Side-chain changes in a minibinder for citrate lyase holo-[acyl-carrier protein] synthase

The target is citrate lyase holo-[acyl-carrier protein] synthase from Bacillota, possibly just one domain of it. The site spans its N-terminal tail and first helix, nearby loops and an arginine-rich patch toward the C-terminus.

Target: MEELQVDNKLLKIILDSREARAEKQREILKNFPYTLISFTLNIPGAKKNSDLYSKIHEVGMEAILKSLYDSNKRIYYIKTYNYSTGPEGFISVDMDPLEAKKMMVKLEDMHELGRIFDVDVFDKNHNQINRSMLNLETRKCLICEKEARYCIRNRSHTYEALIERIEEIAHKYFSGKERL

Starting binder, 73 residues: MRISRSGNTISFTFENGNEIIVEFDDGSVRLIVYDVDDDDDDDDDKSQDRSARNLLEDFEENGLEVKIDLYDQ

Co-folded model of the target and the binder:
Amino acid sequence: MEELQVDNKLLKIILDSREARAEKQREILKNFPYTLISFTLNIPGAKKNSDLYSKIHEVGMEAILKSLYDSNKRIYYIKTYNYSTGPEGFISVDMDPLEAKKMMVKLEDMHELGRIFDVDVFDKNHNQINRSMLNLETRKCLICEKEARYCIRNRSHTYEALIERIEEIAHKYFSGKERL
Amino acid sequence: MRISRSGNTISFTFENGNEIIVEFDDGSVRLIVYDVDDDDDDDDDKSQDRSARNLLEDFEENGLEVKIDLYDQ
């Protein structure tokens, strides 16, 4: 069985980054009391960023913004960060938060890179809008059609297989764009 | 949060189904983290993240060698 070991410093850094992200979300909502889209990547393991992952996040940000613009939604704030713990994107938008979550789940499901996207939606009070509020299925595994939680708990796939899948999806996407 | 115990193991199960498992071994401890970034997390205070931090810090303060296995997706 393959182990996904991290050292103690890396875990502390990851936990600190999550706390910092939550604080950024609160500060944005204080200044822009609208629906908040908080976009990160679903990257397992210790290496949370790379040139490839930064490009994936840029594509996802563009796709999110295009969906909002095509729906004539007013955007009040856009910010991205490119941390070693992963790229982070924030968009404040004047729309119903349940509508926003439905739009973001559809983007995750339909976009070629969408399985790598992790698009969270918060209302103006910093309450997270979850998939169960929309009667939607839980997030699927990167490799198969089973739930992600099932696959990690049963250790159905190695760390290397998960990373290879992400890179396969990304390289296919970017290779196709070069041909266009 | 649910806490259960079995032999040298303590398991923490969170509302979203994520888990932290603590396995004790002579002079060391293994912290096994199952972490799916799921919409159902408590947004004011990440109960799992707080627990992982507190456990790691407590074990280090008591001189235990801590090994961490992270299983996320």

All structures and binding changes here were computed, and none was measured. Each candidate carried several binder substitutions and was compared with its parent, the best design up to then.

1. I68A/D69F/D72E. Strand residue I68 touched target V6, N8 and L11, D69 lay near target E3, and loop residue D72 paired with target K48. Predicted affinity rose, making this the parent. A68 still touched L11, F69 met target L4, and E72 bridged both K48 and target R18. Relieved repulsion from E3 and a longer acid may have helped.

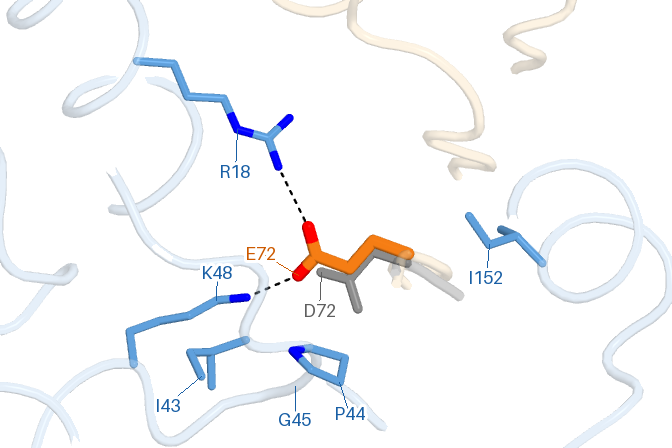
D72E by target R18, P44 and K48, with old side chains gray, new ones orange and target residues blue. The close-ups each come from a single predicted structure, whose polar contacts are dashed; a bond that most other predictions lack is treated as absent in the text.

2. A68Q/L70N. These strand residues covered target L11 (A68) and V6 and I14 (L70). The pair was computed to be strongly unfavorable. No reliable complex emerged, perhaps because polar amides suited this greasy patch poorly.

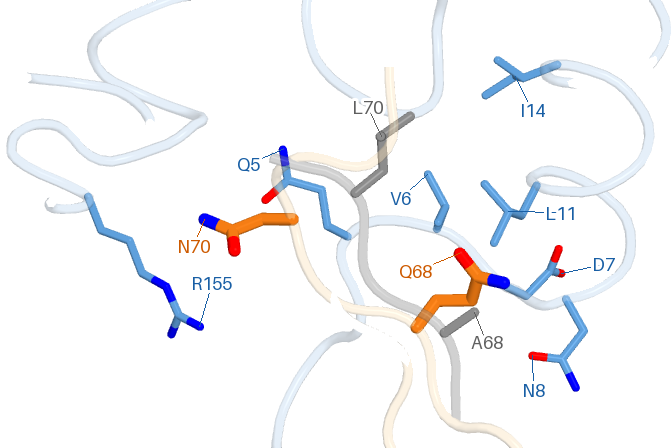
L70N/A68Q laid onto the parent's pose, by target V6, L11 and I14.

3. E19Y/L31V/Y34Q/V36Y. E19 paired with target R153, L31 grazed target L11, Y34 lay against target R153 and R155, and V36 against target R149 and I152. Predicted affinity fell. The binder shifted, with Q34 reaching target R18 and Y36 target N42 and P44. Leaving the arginine-rich patch was a plausible cost.

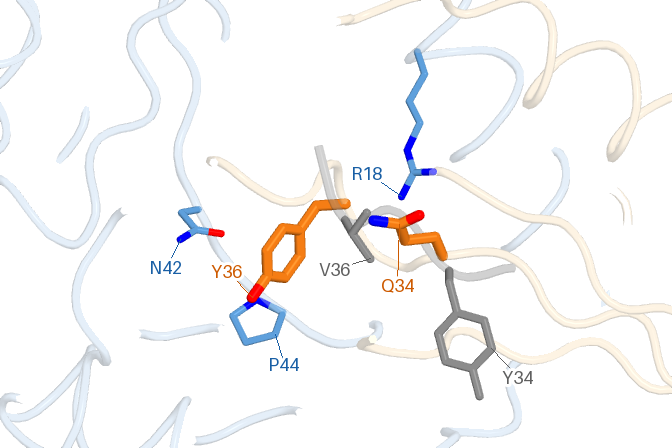
V36Y/Y34Q by target R18, N42 and P44, with the old binder laid onto the new pose.

4. A52G/F69R/E72Y. Helix residue A52 brushed target L15, F69 touched target L4, and E72 bridged target R18 and K48. These were predicted to diminish binding sharply, and the placement became uncertain. Glycine may have loosened the helix, while tyrosine could not replace the acid's charge.

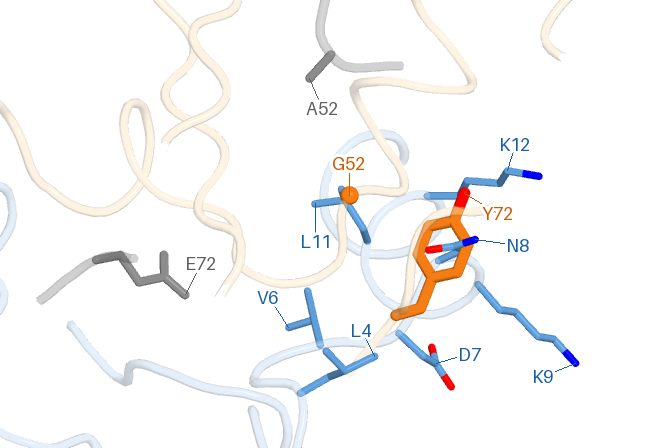
E72Y/A52G laid onto the parent's pose, with target L4, V6 and L11.

5. E15K/A52I. Loop residue E15 had no lasting contact, and A52 only skimmed target L15. The pair was predicted to boost binding and became the parent. K15 made no steady contact either, whereas I52 nestled against target L11 and L15. Better hydrophobic filling was the likelier cause, though untested alone.

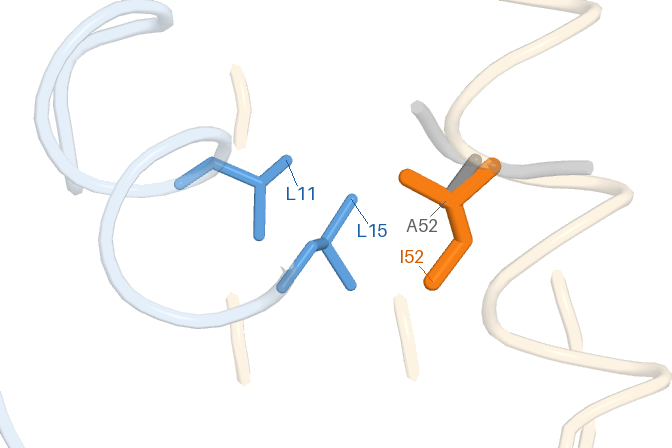
A52I beside target L11 and L15.

6. D42L/K46Q/S51T. Of these helix residues, only K46 reached the target, lightly at A22. Predicted affinity rose, and the candidate took over as parent. L42 met target F122 and H126 and formed a backbone hydrogen bond with target Q128, while Q46 and T51 contributed little contact. The added nonpolar surface probably helped.

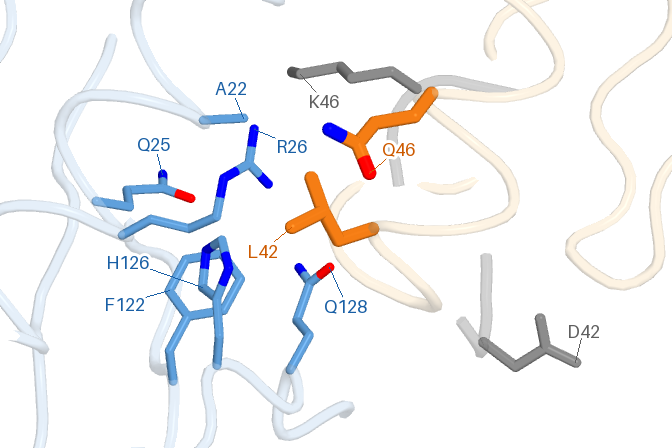
D42L/K46Q by target A22, F122 and H126, with the old binder laid onto the new pose.

7. D38Y/D49E. Loop residue D38 paired with target R139, and helix residue D49 with target R18. Predicted affinity fell steeply. E49 kept its salt bridge, but Y38 moved to target N42 and D118, and binder L42 lost its contacts. Removing an acid from basic surroundings may have hurt.

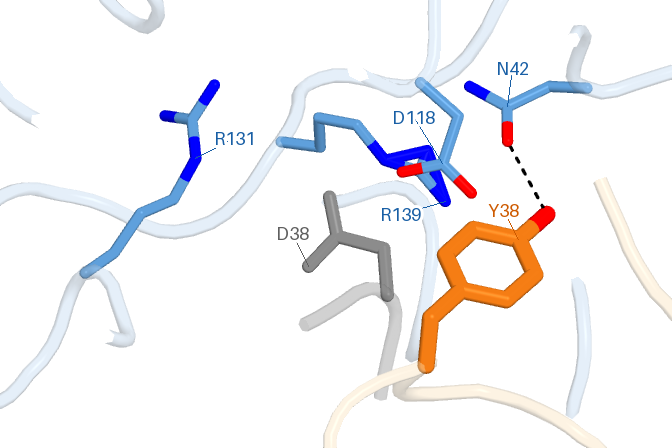
D38Y among target N42, D118, R131 and R139.

8. D40S/E57D. The backbone of loop residue D40 bonded to target N130, and helix residue E57 had no regular partner. Predicted affinity was about unchanged, so the parent stayed. S40 kept the bond, as a backbone contact can. D57 paired with target K12, but binder E72 lost target R18, possibly offsetting that.

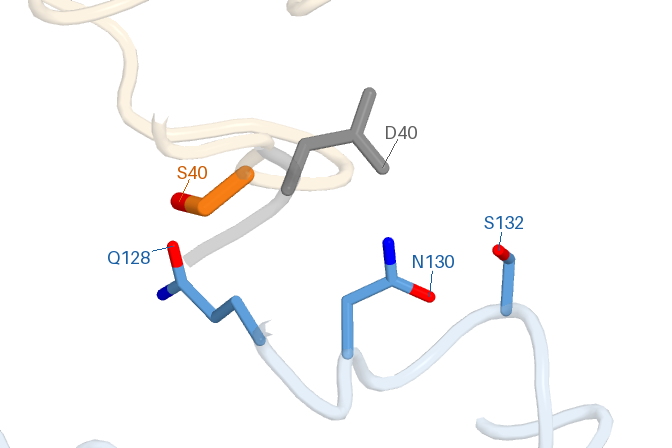
D40S near target Q128, N130 and S132.

9. D39N/D40S/D41S. In this acidic loop, D39 paired with target K101, D40 bonded to target N130, and D41 brushed target Q128. The set was computed to be roughly neutral and was not kept. N39 hydrogen-bonded to target S132, while binder L42 lost target F122 and Q128. These charges appeared dispensable.

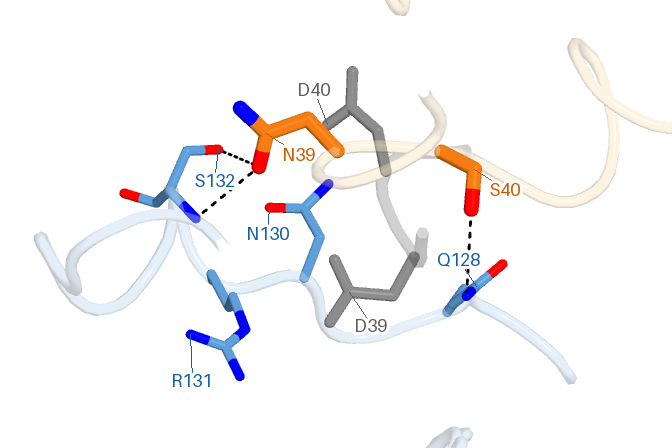
D39N/D40S by target N130 and S132, with the old binder laid onto the new pose.

10. R53L/E60Q/L70F. On the helix, R53 bridged target D16 and E19, and E60 paired with target K12. L70 paired backbones with target L4. The set was computed to be highly unfavorable. The binder moved and those bonds disappeared, which nonpolar contacts from L53 and F70 apparently could not make up for.

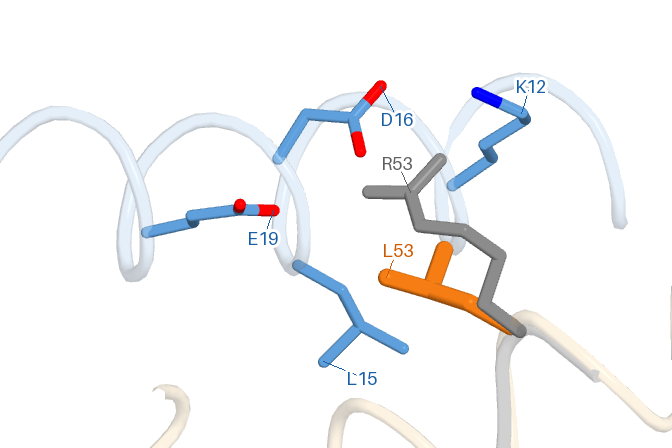
R53L near target K12, L15, D16 and E19.

11. V36W/D49Q/A68F/Q73Y. V36 touched target R149 and I152, D49 bridged target R18, A68 paired backbones with target V6, and terminal Q73 sat among target C141, A148, I152 and L162. Predicted affinity dropped a long way. The aromatics all found contacts, but Q49 lacked the salt bridge and Y73 missed L162 and the bond to target R139. Those losses or crowding could have been responsible.

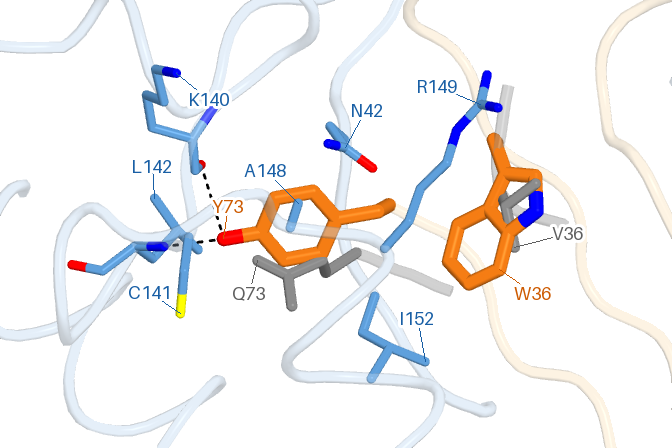
Q73Y/V36W by target C141, R149 and I152.

12. I52F/A68N/F69W/Y71R. I52 rested on target L15, and the three strand residues ran along target L4, Q5 and V6, with Y71 also touching target R155. Together they were predicted to diminish binding greatly. No dependable docking remained to inspect, though extra bulk and an arginine facing R155 were both suspects.

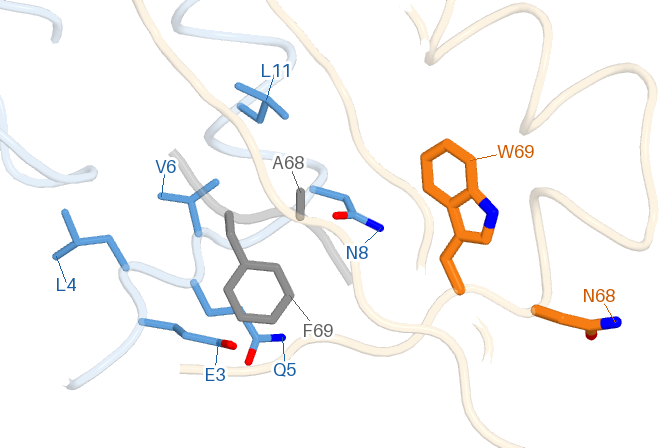
A68N/F69W laid onto the parent's pose, along target L4, Q5 and V6.

13. Y34F/R53K/E60F/A68F. Y34 hydrogen-bonded to target R155, R53 bridged target D16 and E19, E60 paired with target K12, and A68 adjoined target V6. The outcome was computed to be very unfavorable. K53 kept its salt bridges and F68 added packing, but F34 and F60 gave up their polar bonds. That loss, or bulk at 68, may explain the drop.

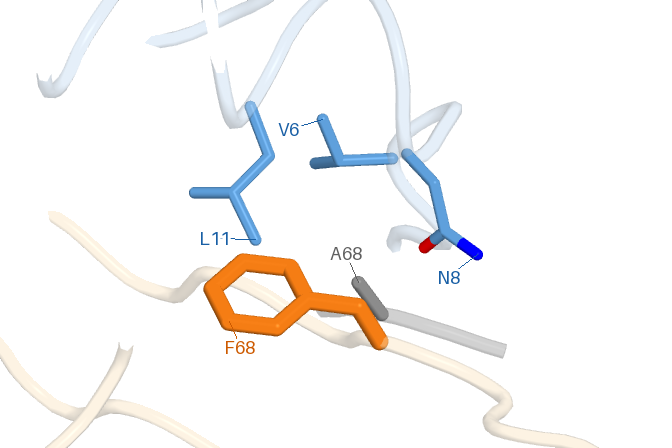
A68F beside target V6, N8 and L11.

14. D40N/E60F/A68M/F69I. D40 bonded to target N130, E60 to target K12 and A68 to target V6, while F69 touched target Q5. Predicted affinity fell heavily, leaving no trustworthy arrangement. As in the previous candidate, losing the acid at 60 came with enlarging 68, so their effects could not be separated.

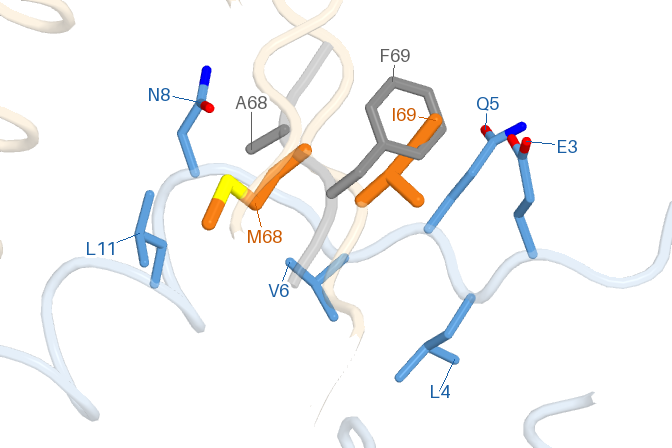
A68M/F69I laid onto the parent's pose, near target Q5, V6 and L11.

15. D49W/A68L/Y71W/E72K. D49 paired with target R18, E72 with target R18 and K48, A68 adjoined target V6, and Y71 touched target L4 and R155. These were predicted to diminish binding severely. The complex could not be modelled with confidence. Removing both acids and adding a lysine probably clashed with this positively charged region.

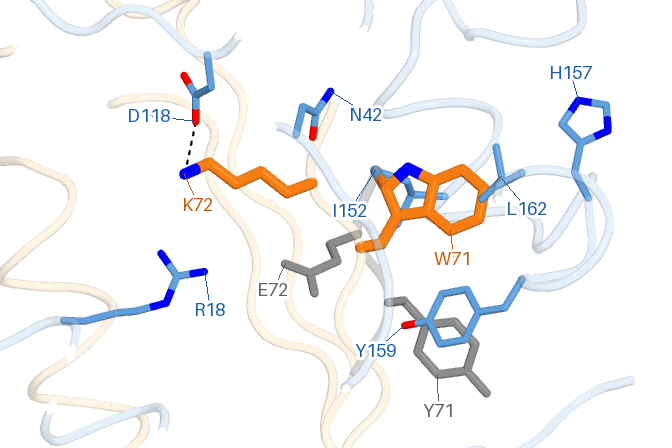
E72K/Y71W laid out among target R18, I152 and H157.

16. N16S/D39N/D40S/Q48F. Loop residue N16 and helix residue Q48 had no persistent contacts, while D39 and D40 met target K101 and N130. The combination was computed to be favorable and was kept. N39 bonded to target S132, F48 grazed target R18, and binder V36 gained a backbone bond to target R139. Since D39N/D40S also appeared in neutral candidate 9, the difference presumably involved N16S, Q48F or keeping D41, but the contacts did not settle it.

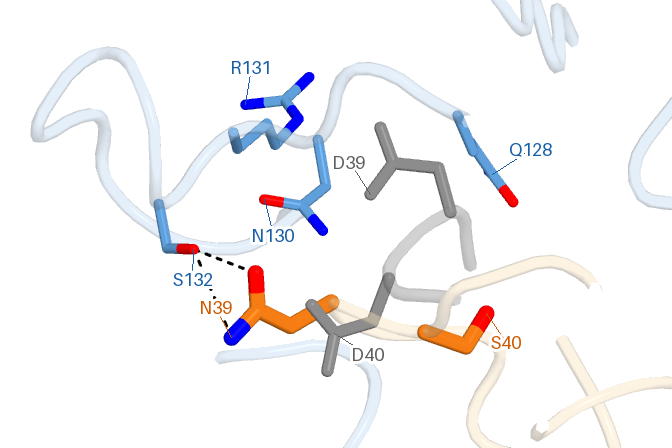
D39N/D40S near target Q128, N130 and S132, with the old binder laid onto the new pose.

Candidate 16 was the best overall, retaining the substitutions of candidates 1, 5 and 6. Its interface was modelled confidently, and its predicted affinity was far above the starting binder's.

Final binder: MRISRSGNTISFTFKSGNEIIVEFDDGSVRLIVYDVDDNSDLDDDQSFDRTIRNLLEDFEENGLEVKAFLYEQ

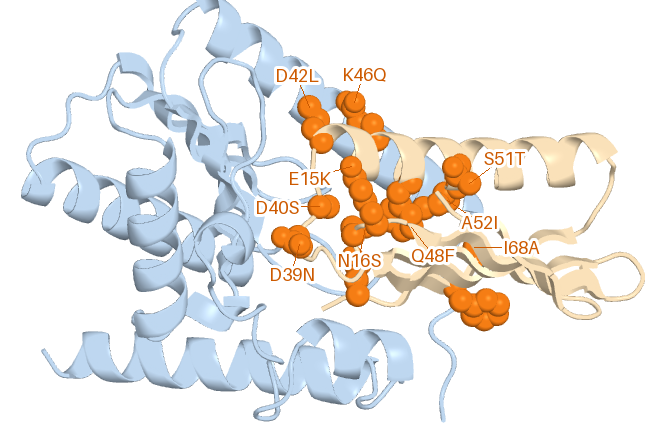
The final complex, with the target pale blue, the binder pale orange and side chains differing from the start as orange spheres.

The predictions favored a binder strand pairing with target L4 and V6, with a small A68 and nonpolar F69 and L70, plus aliphatic I52 against target L11 and L15. Around that core they favored matched charges: binder D35 and D49 for target R18, E72 for K48, E60 for K12, D38 for R139 or R149, and a basic residue at 53 for D16. Binder Y34, V36, Y71 and Q73 covered the patch around target I152 and R155, with the tyrosine hydroxyls available for hydrogen bonds. Binder positions 39 to 41 tolerated neutral polar residues.

The changes to avoid were removing or reversing the matched charges, putting polar residues on the strand's greasy face, and enlarging 68 again. Each was tested only alongside other substitutions, so these are trends in the predictions rather than isolated effects.